User: What surface does this minibinder cover on its target, an EF-hand domain-containing protein from Pedobacter?

Target: MKKIIVLILAFTQTIVYAQQKKVKDNFNVQIRLEKGDLNKDGLIDKTVITMDTIDTTVPLRLQIFLLQPNKKFKMVFSSTDVIEPKYVNGVHAKNQIPYFFIENGFLLMNTEKNDVRFEYKFIYKNGTFQLIKVSSVVYDGQNATTETVFDLLTGVRTETTTLLGSAKILKKNTKKMMIRPLPTLQNLRTLGNKLD

Starting binder: MRLLSNSELQKFLEFLLELKKEGVPFSVTAYLTNDIGEFVVYYEEDGEIKELEAYMSVRWGDKVVNFLRSKGIEVEVIDLRVPEQ

Predicted structure:
């Protein structure tokens, strides 16, 4: 009995190890592609979102590639932690898949959570995508929106409530909040409410 | 396709309110999918029919439909959402 148990355990460890070493990349379904110049070198870079339809959670992977002078792409970012999987505990996650854009040398990420639309602005610097600005917009009901703009470089956070369909400001508040080191694309989801 | 910024949304709404105030003939159709609200506006300008398209999240699309209707603007809604479990 003890010899059989030892053999079974050794066999299962080998199987798990072999599966981990040779598990093929199942992120073979591309759902989004965005192009632009991320590092202002005049070469068109890209962001790609793929998903793994084999895993029951259907995880999504963000990859970012910089076009090099030799005309080959260099992958400078890859993570499955930026975008929530489609299913959590067997239940369809209802958060919008983020939209990425490349504008004026910045990476923008637009997300929506609980009726709040977020825009995150990143600069590629020192091998990382550093968060320099966050804005959010919520519909306050009763024909008003509240917009928050947080400039992480200056630490200035401004909250402005305006009447829909007009320029009328109903409320405006400003505070200063320095966050250092700057958040990155990689660690953004671990910040919780620190950007609020 | 690019979703409207908050300032672009405000300009879009201001434009529609101005069309109504000035009595310009126009129509608004909102196509609501599970992720996106697309608004297509046809309006008359200088004797021509012009088209304006605006994109937002579907949740914002619902709020915009309600807002426009509250201002007396008719919005035809084409609901393309499918139940998701």
């Amino acid at each position: 009995m003890k010899k059989i148990i030892v053999l079974i355990l050794a066999f299962t460890q080998t199987i798990v190890y072999a599966q981990q070493k040779k598990v093929k990349d199942n992120f073979n379904v591309q759902i989004r592609l965005e192009k632009g110049d991320l590092n202002k070198d005049g070469l068109i870079d890209k962001t790609v979102i793929t998903m793994d339809t084999i895993d029951t959670t259907v995880p999504l992977r963000l990859q970012i590639f910089l076009l090099q002078p030799n005309k080959k792409f260099k992958m400078v970012f890859s993570s499955t932690d930026v975008i929530e999987p489609k299913y959590v505990n067997g239940v369809h996650a209802k958060n919008q898949i983020p939209y990425f854009f490349i504008e004026n040398g910045f990476l923008l990420m637009n997300t929506e959570k609980n009726d709040v639309r977020f825009e995150y602005k990143f600069i590629y610097k020192n091998g990382t995508f550093q968060l320099i600005k966050v804005s959010s917009v919520v519909y306050d009901g009763q024909n008003a929106t509240t917009e928050t703009v947080f400039d992480l470089l200056t630490g200035v956070r401004t909250e402005t409530t305006t009447l829909l369909g007009s320029a009328k400001i109903l409320k405006k508040n400003t505070k200063k909040m320095m966050i250092r080191p700057l958040p990155t694309l990689q660690n953004l989801r671990t910040l919780g409410n620190k950007l609020d | 396709m690019r979703l409207l910024s908050n300032s672009e949304l405000q300009k879009f709404l201001e434009f529609l309110l101005e069309l109504k105030k000035e009595g310009v003939p126009f129509s608004v159709t909102a196509y609501l999918t599970n992720d996106i609200g697309e608004f297509v506006v046809y309006y008359e300008e200088d004797g021509e029919i012009k088209e304006l398209e605006a994109y937002m999240s579907v949740r914002w699309g619902d709020k915009v439909v309600n807002f426009l209707r509250s201002k007396g603007i008719e919005v035809e809604v084409i609901d393309l959402r499918v139940p998701e479990q």

Advisor: It covers strands bearing hydrophobic residues such as V137 and Y139 and charged ones such as E103, E112 and R117, along with loops around D115 and L164 to S166. The structures and binding changes all come from computation, not measurement. Each mutant is compared with its parent, the best design so far.

User: Binder loop residue Q85 only grazes target H92. If Q85F were made, would binding suffer?

Advisor: No, it is predicted to hold steady. The phenylalanine finds no lasting partner, and the parent stays.

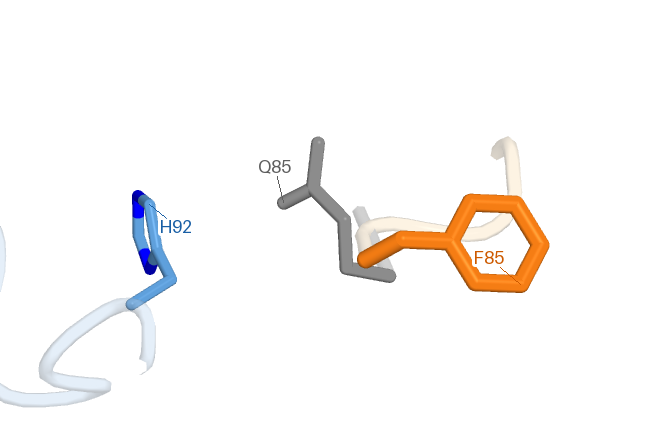
Q85F near target H92, with the old side chain gray, the new one orange and target residues blue. In every panel, a dashed line is a polar contact in that particular model; a bond that most other predictions lack is treated as absent in the text.

User: Its neighbor E84 has no stable target contact. Is E84H likely to be harmful?

Advisor: No, likely neutral. Histidine makes none either, so E84 stays.

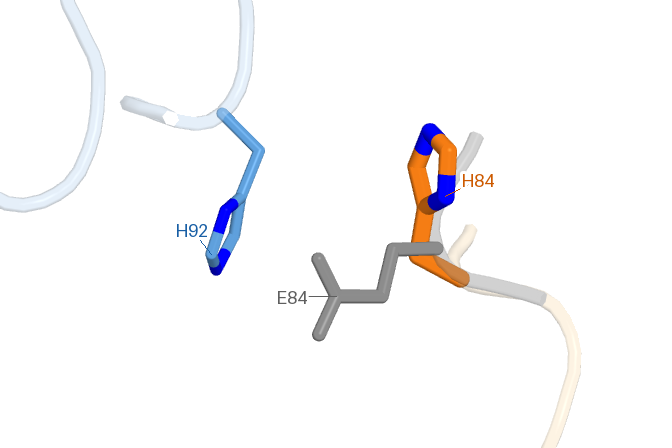
E84H with target H92.

User: E14, in the binder's first helix, lies against target G165 and S166. Which direction does binding move with E14M?

Advisor: Upward, in the prediction. Methionine meets the same residues, and may suit them because it can cover the exposed backbone at a glycine without burying a charge. E14M joins the parent.

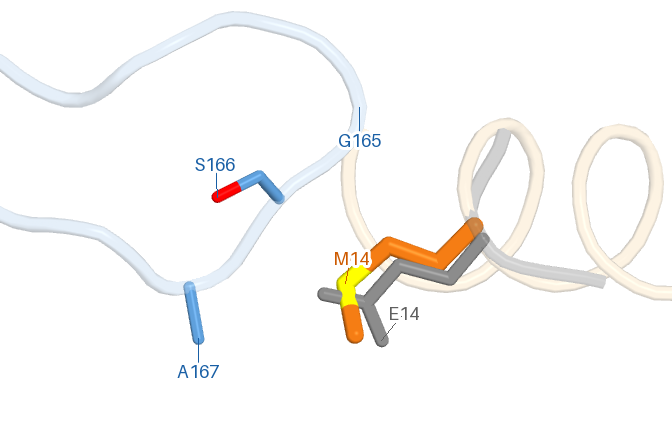
E14M with target G165, S166 and A167.

User: Binder loop residue L4 has a backbone hydrogen bond to target R117. Would binding suffer with L4Q?

Advisor: Yes, predicted binding suffers. Glutamine keeps that bond and adds one to target N110, while binder N6 gains bonds to target T145 and E147. These may not repay the cost of stripping water from a polar side chain. L4 stays.

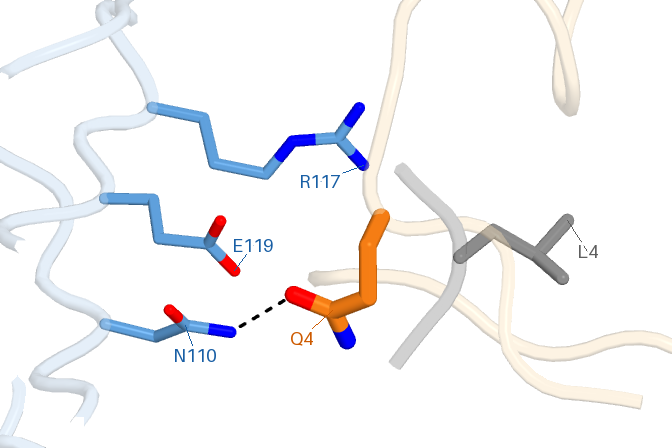
L4Q with target N110, R117 and E119.

User: K63, in the binder's second helix, rests on target Y139. Is K63I likely to hurt?

Advisor: No, it is expected to help. Isoleucine also rests on Y139, plausibly giving the ring a nonpolar partner without lysine's charge and flexibility. Elsewhere, binder L3 gains target F101 and binder W60 loses target V138. K63I is carried forward.

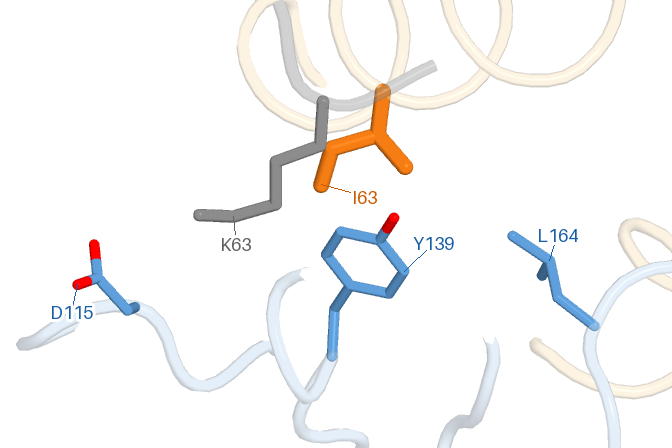
K63I with target D115, Y139 and L164.

User: With that isoleucine against target Y139, which way does I63L move binding?

Advisor: Downward, as modelled. Leucine still touches Y139, but those changes at binder L3 and W60 reverse. The two side chains are equal in size and similarly hydrophobic, so isoleucine's branching near the backbone probably fits better. I63 stays.

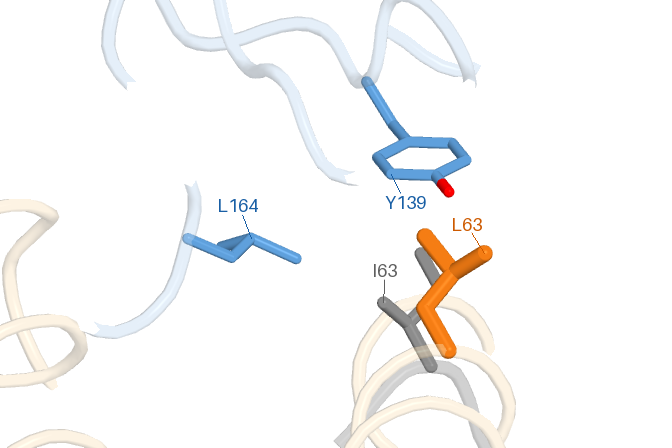
I63L with target Y139 and L164.

User: Back at binder L4, with its backbone bond to target R117, would binding suffer with L4E?

Advisor: Yes, the predicted loss is large. Glutamate lands near target E103 and E119, the R117 bond disappears and the binder shifts, pulling its L3 off target F101 and its N6 off target V137. Charge repulsion probably adds to the polarity cost suggested by glutamine. The parent keeps L4.

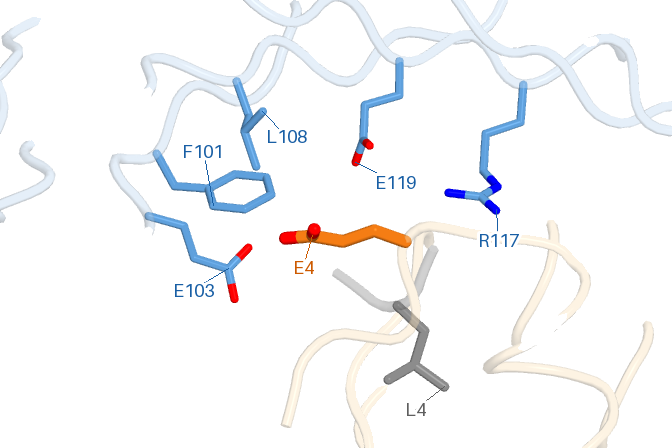
L4E with target F101, E103, L108, R117 and E119.

User: Y42, in the binder's second strand, makes no lasting target contact. Is Y42K likely to be harmful?

Advisor: No, probably neutral. Lysine doesn't engage the target either, and the parent is unchanged.

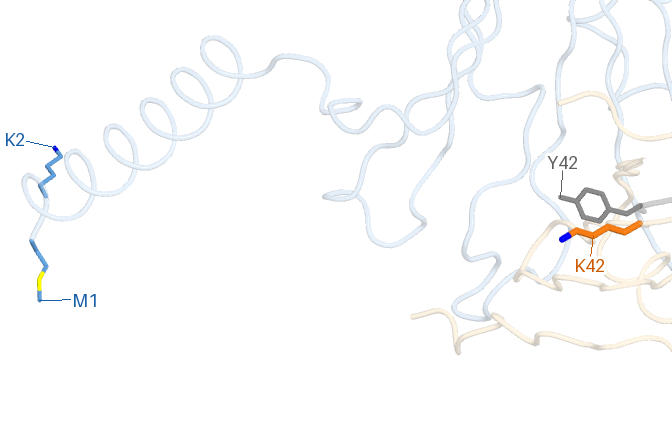
Y42K with the target's M1 and K2.

User: N6, in the binder's first helix, touches target V137 and E147 and hydrogen-bonds to the latter. Where does binding go with N6H?

Advisor: Computed binding rises. Histidine still touches both, adds packing against target T145 and hydrogen-bonds there instead. Binder Q10 also gains a bond to target T162. The ring may cover these strands more fully than the smaller amide. N6H enters the parent.

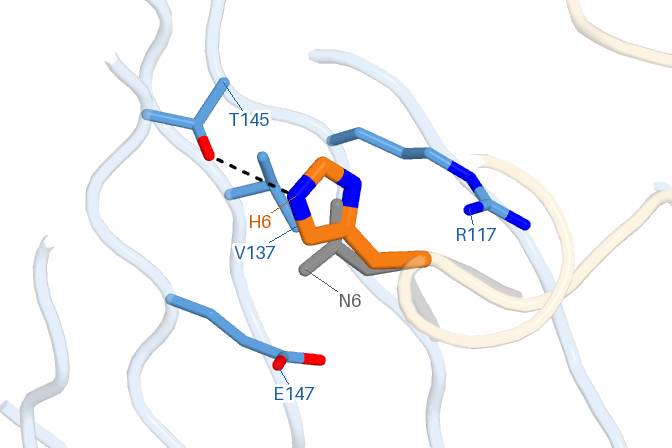
N6H with target R117, V137, T145 and E147.

User: V64, in the binder's second helix, has no regular partner on the target. If V64I were made, would binding suffer?

Advisor: No, it is expected to stay level. The extra carbon brings no contact, so V64 remains.

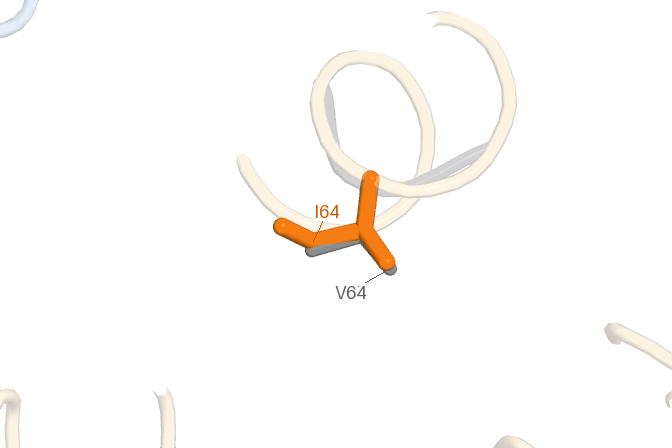
V64I, with no target residue close enough to draw.

User: L13, in the binder's first helix, sits against target L164 and G165. Is L13Y likely to do harm?

Advisor: Yes, predicted binding falls sharply. Tyrosine keeps both contacts, but binder M14 loses target A167 and binder W60 loses target L164. The bulkier ring may wedge its neighbors away from this loop. L13 stays.

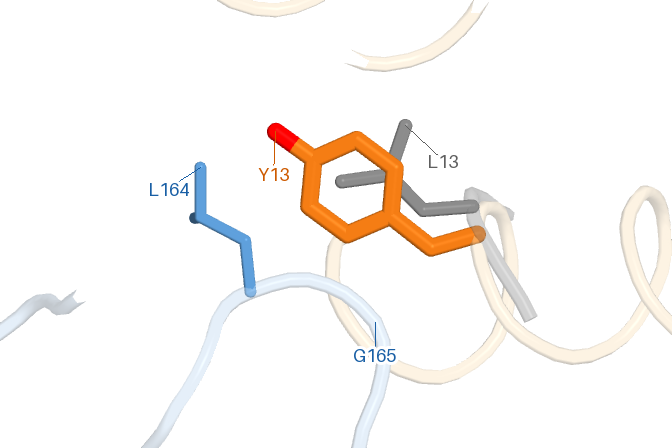
L13Y with target L164 and G165.

User: F67, in the binder's second helix, also meets target L164 and G165. Which direction does binding move with F67M?

Advisor: Nowhere; the prediction is flat. Methionine keeps L164 but not G165, and binder L3 loses target N110. Hydrophobic contact with L164 may be enough here. The parent retains F67.

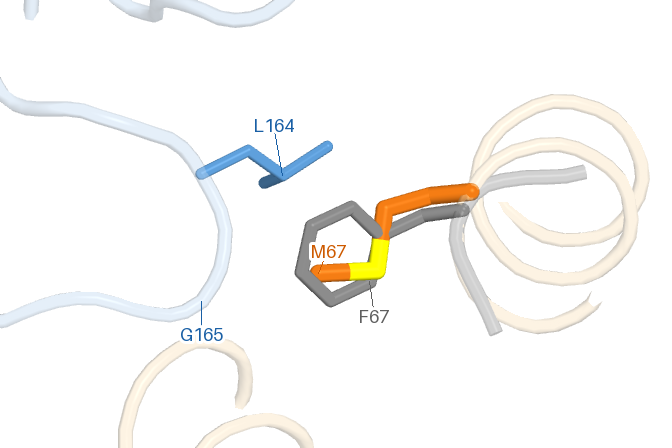
F67M with target L164 and G165.

User: At the binder's N-terminus, M1 leans on target Y99. Would M1V weaken binding?

Advisor: No, modelled binding holds. Valine only brushes target E34, Y99 and F101, suggesting that methionine's packing adds little. M1 stays.

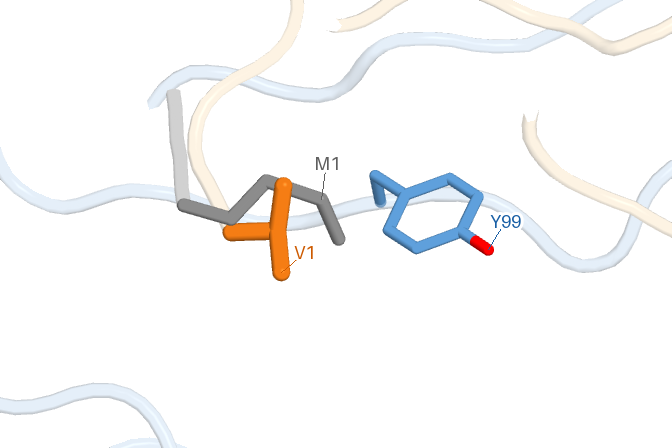
M1V with target Y99.

User: S57, in the binder's third strand, hydrogen-bonds to target E112. Is S57R likely to be harmful?

Advisor: No, likely neutral. Arginine trades that bond for others to target Q96, N110 and the I97 backbone, and lies against target Q96 and Y99. Target R117 gains a bond to binder H6 but loses the one to binder L4, and binder W60 leaves target L164. Gains and losses may cancel, and S57 stays.

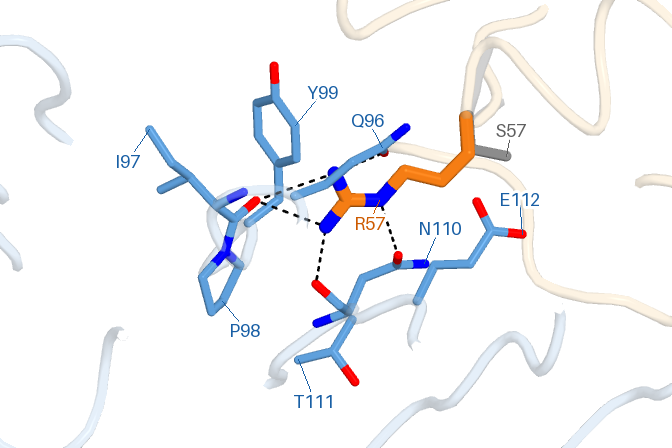
S57R with target Q96, I97, Y99, N110 and E112.

User: V58, in the binder's second helix, lacks a persistent target contact. Which way does V58T take binding?

Advisor: Neither way, by prediction. The similarly shaped threonine also stays unengaged, and the parent keeps V58.

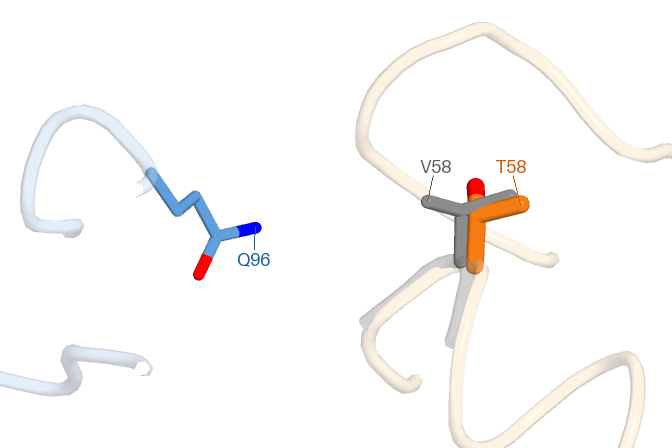
V58T with target Q96.

User: Which design ranks highest overall?

Advisor: The E14M/K63I/N6H mutant, which is predicted to bind far better than the start and has a confidently modelled interface.

Its sequence: MRLLSHSELQKFLMFLLELKKEGVPFSVTAYLTNDIGEFVVYYEEDGEIKELEAYMSVRWGDIVVNFLRSKGIEVEVIDLRVPEQ

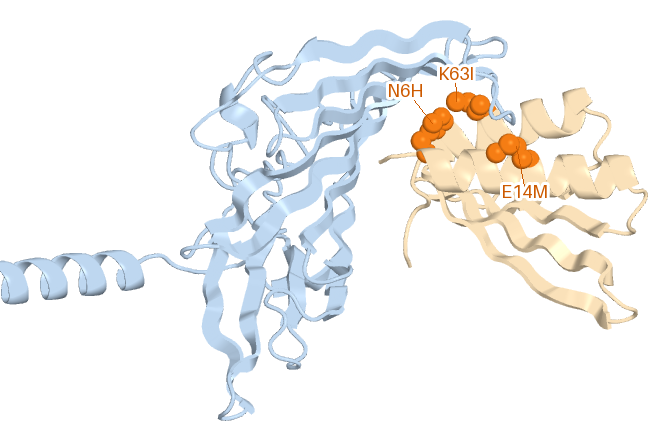
The final complex, with the target pale blue, the binder pale orange and the E14M/K63I/N6H side chains as orange spheres.

User: What does this target want from a binder?

Advisor: The predictions favor well-fitted nonpolar side chains over the target's L164 to A167 loop: methionine at binder position 14, leucine at 13, and phenylalanine or methionine at 67. On the strands, they favor binder H6 against target V137, T145 and E147, and binder I63 against target Y139, with leucine kept at binder position 4.

Binder W60 spans the strands and loop, binder Q10 hydrogen-bonds around target T162, and binder R2 and R59 form salt bridges with target E103 and D115, though no mutant tests their worth.

The predictions disfavor glutamine and especially glutamate at binder position 4, tyrosine at 13 and leucine in place of I63. Extra hydrogen bonds alone promise no gain, and the mutations at positions without firm target contact make little predicted difference.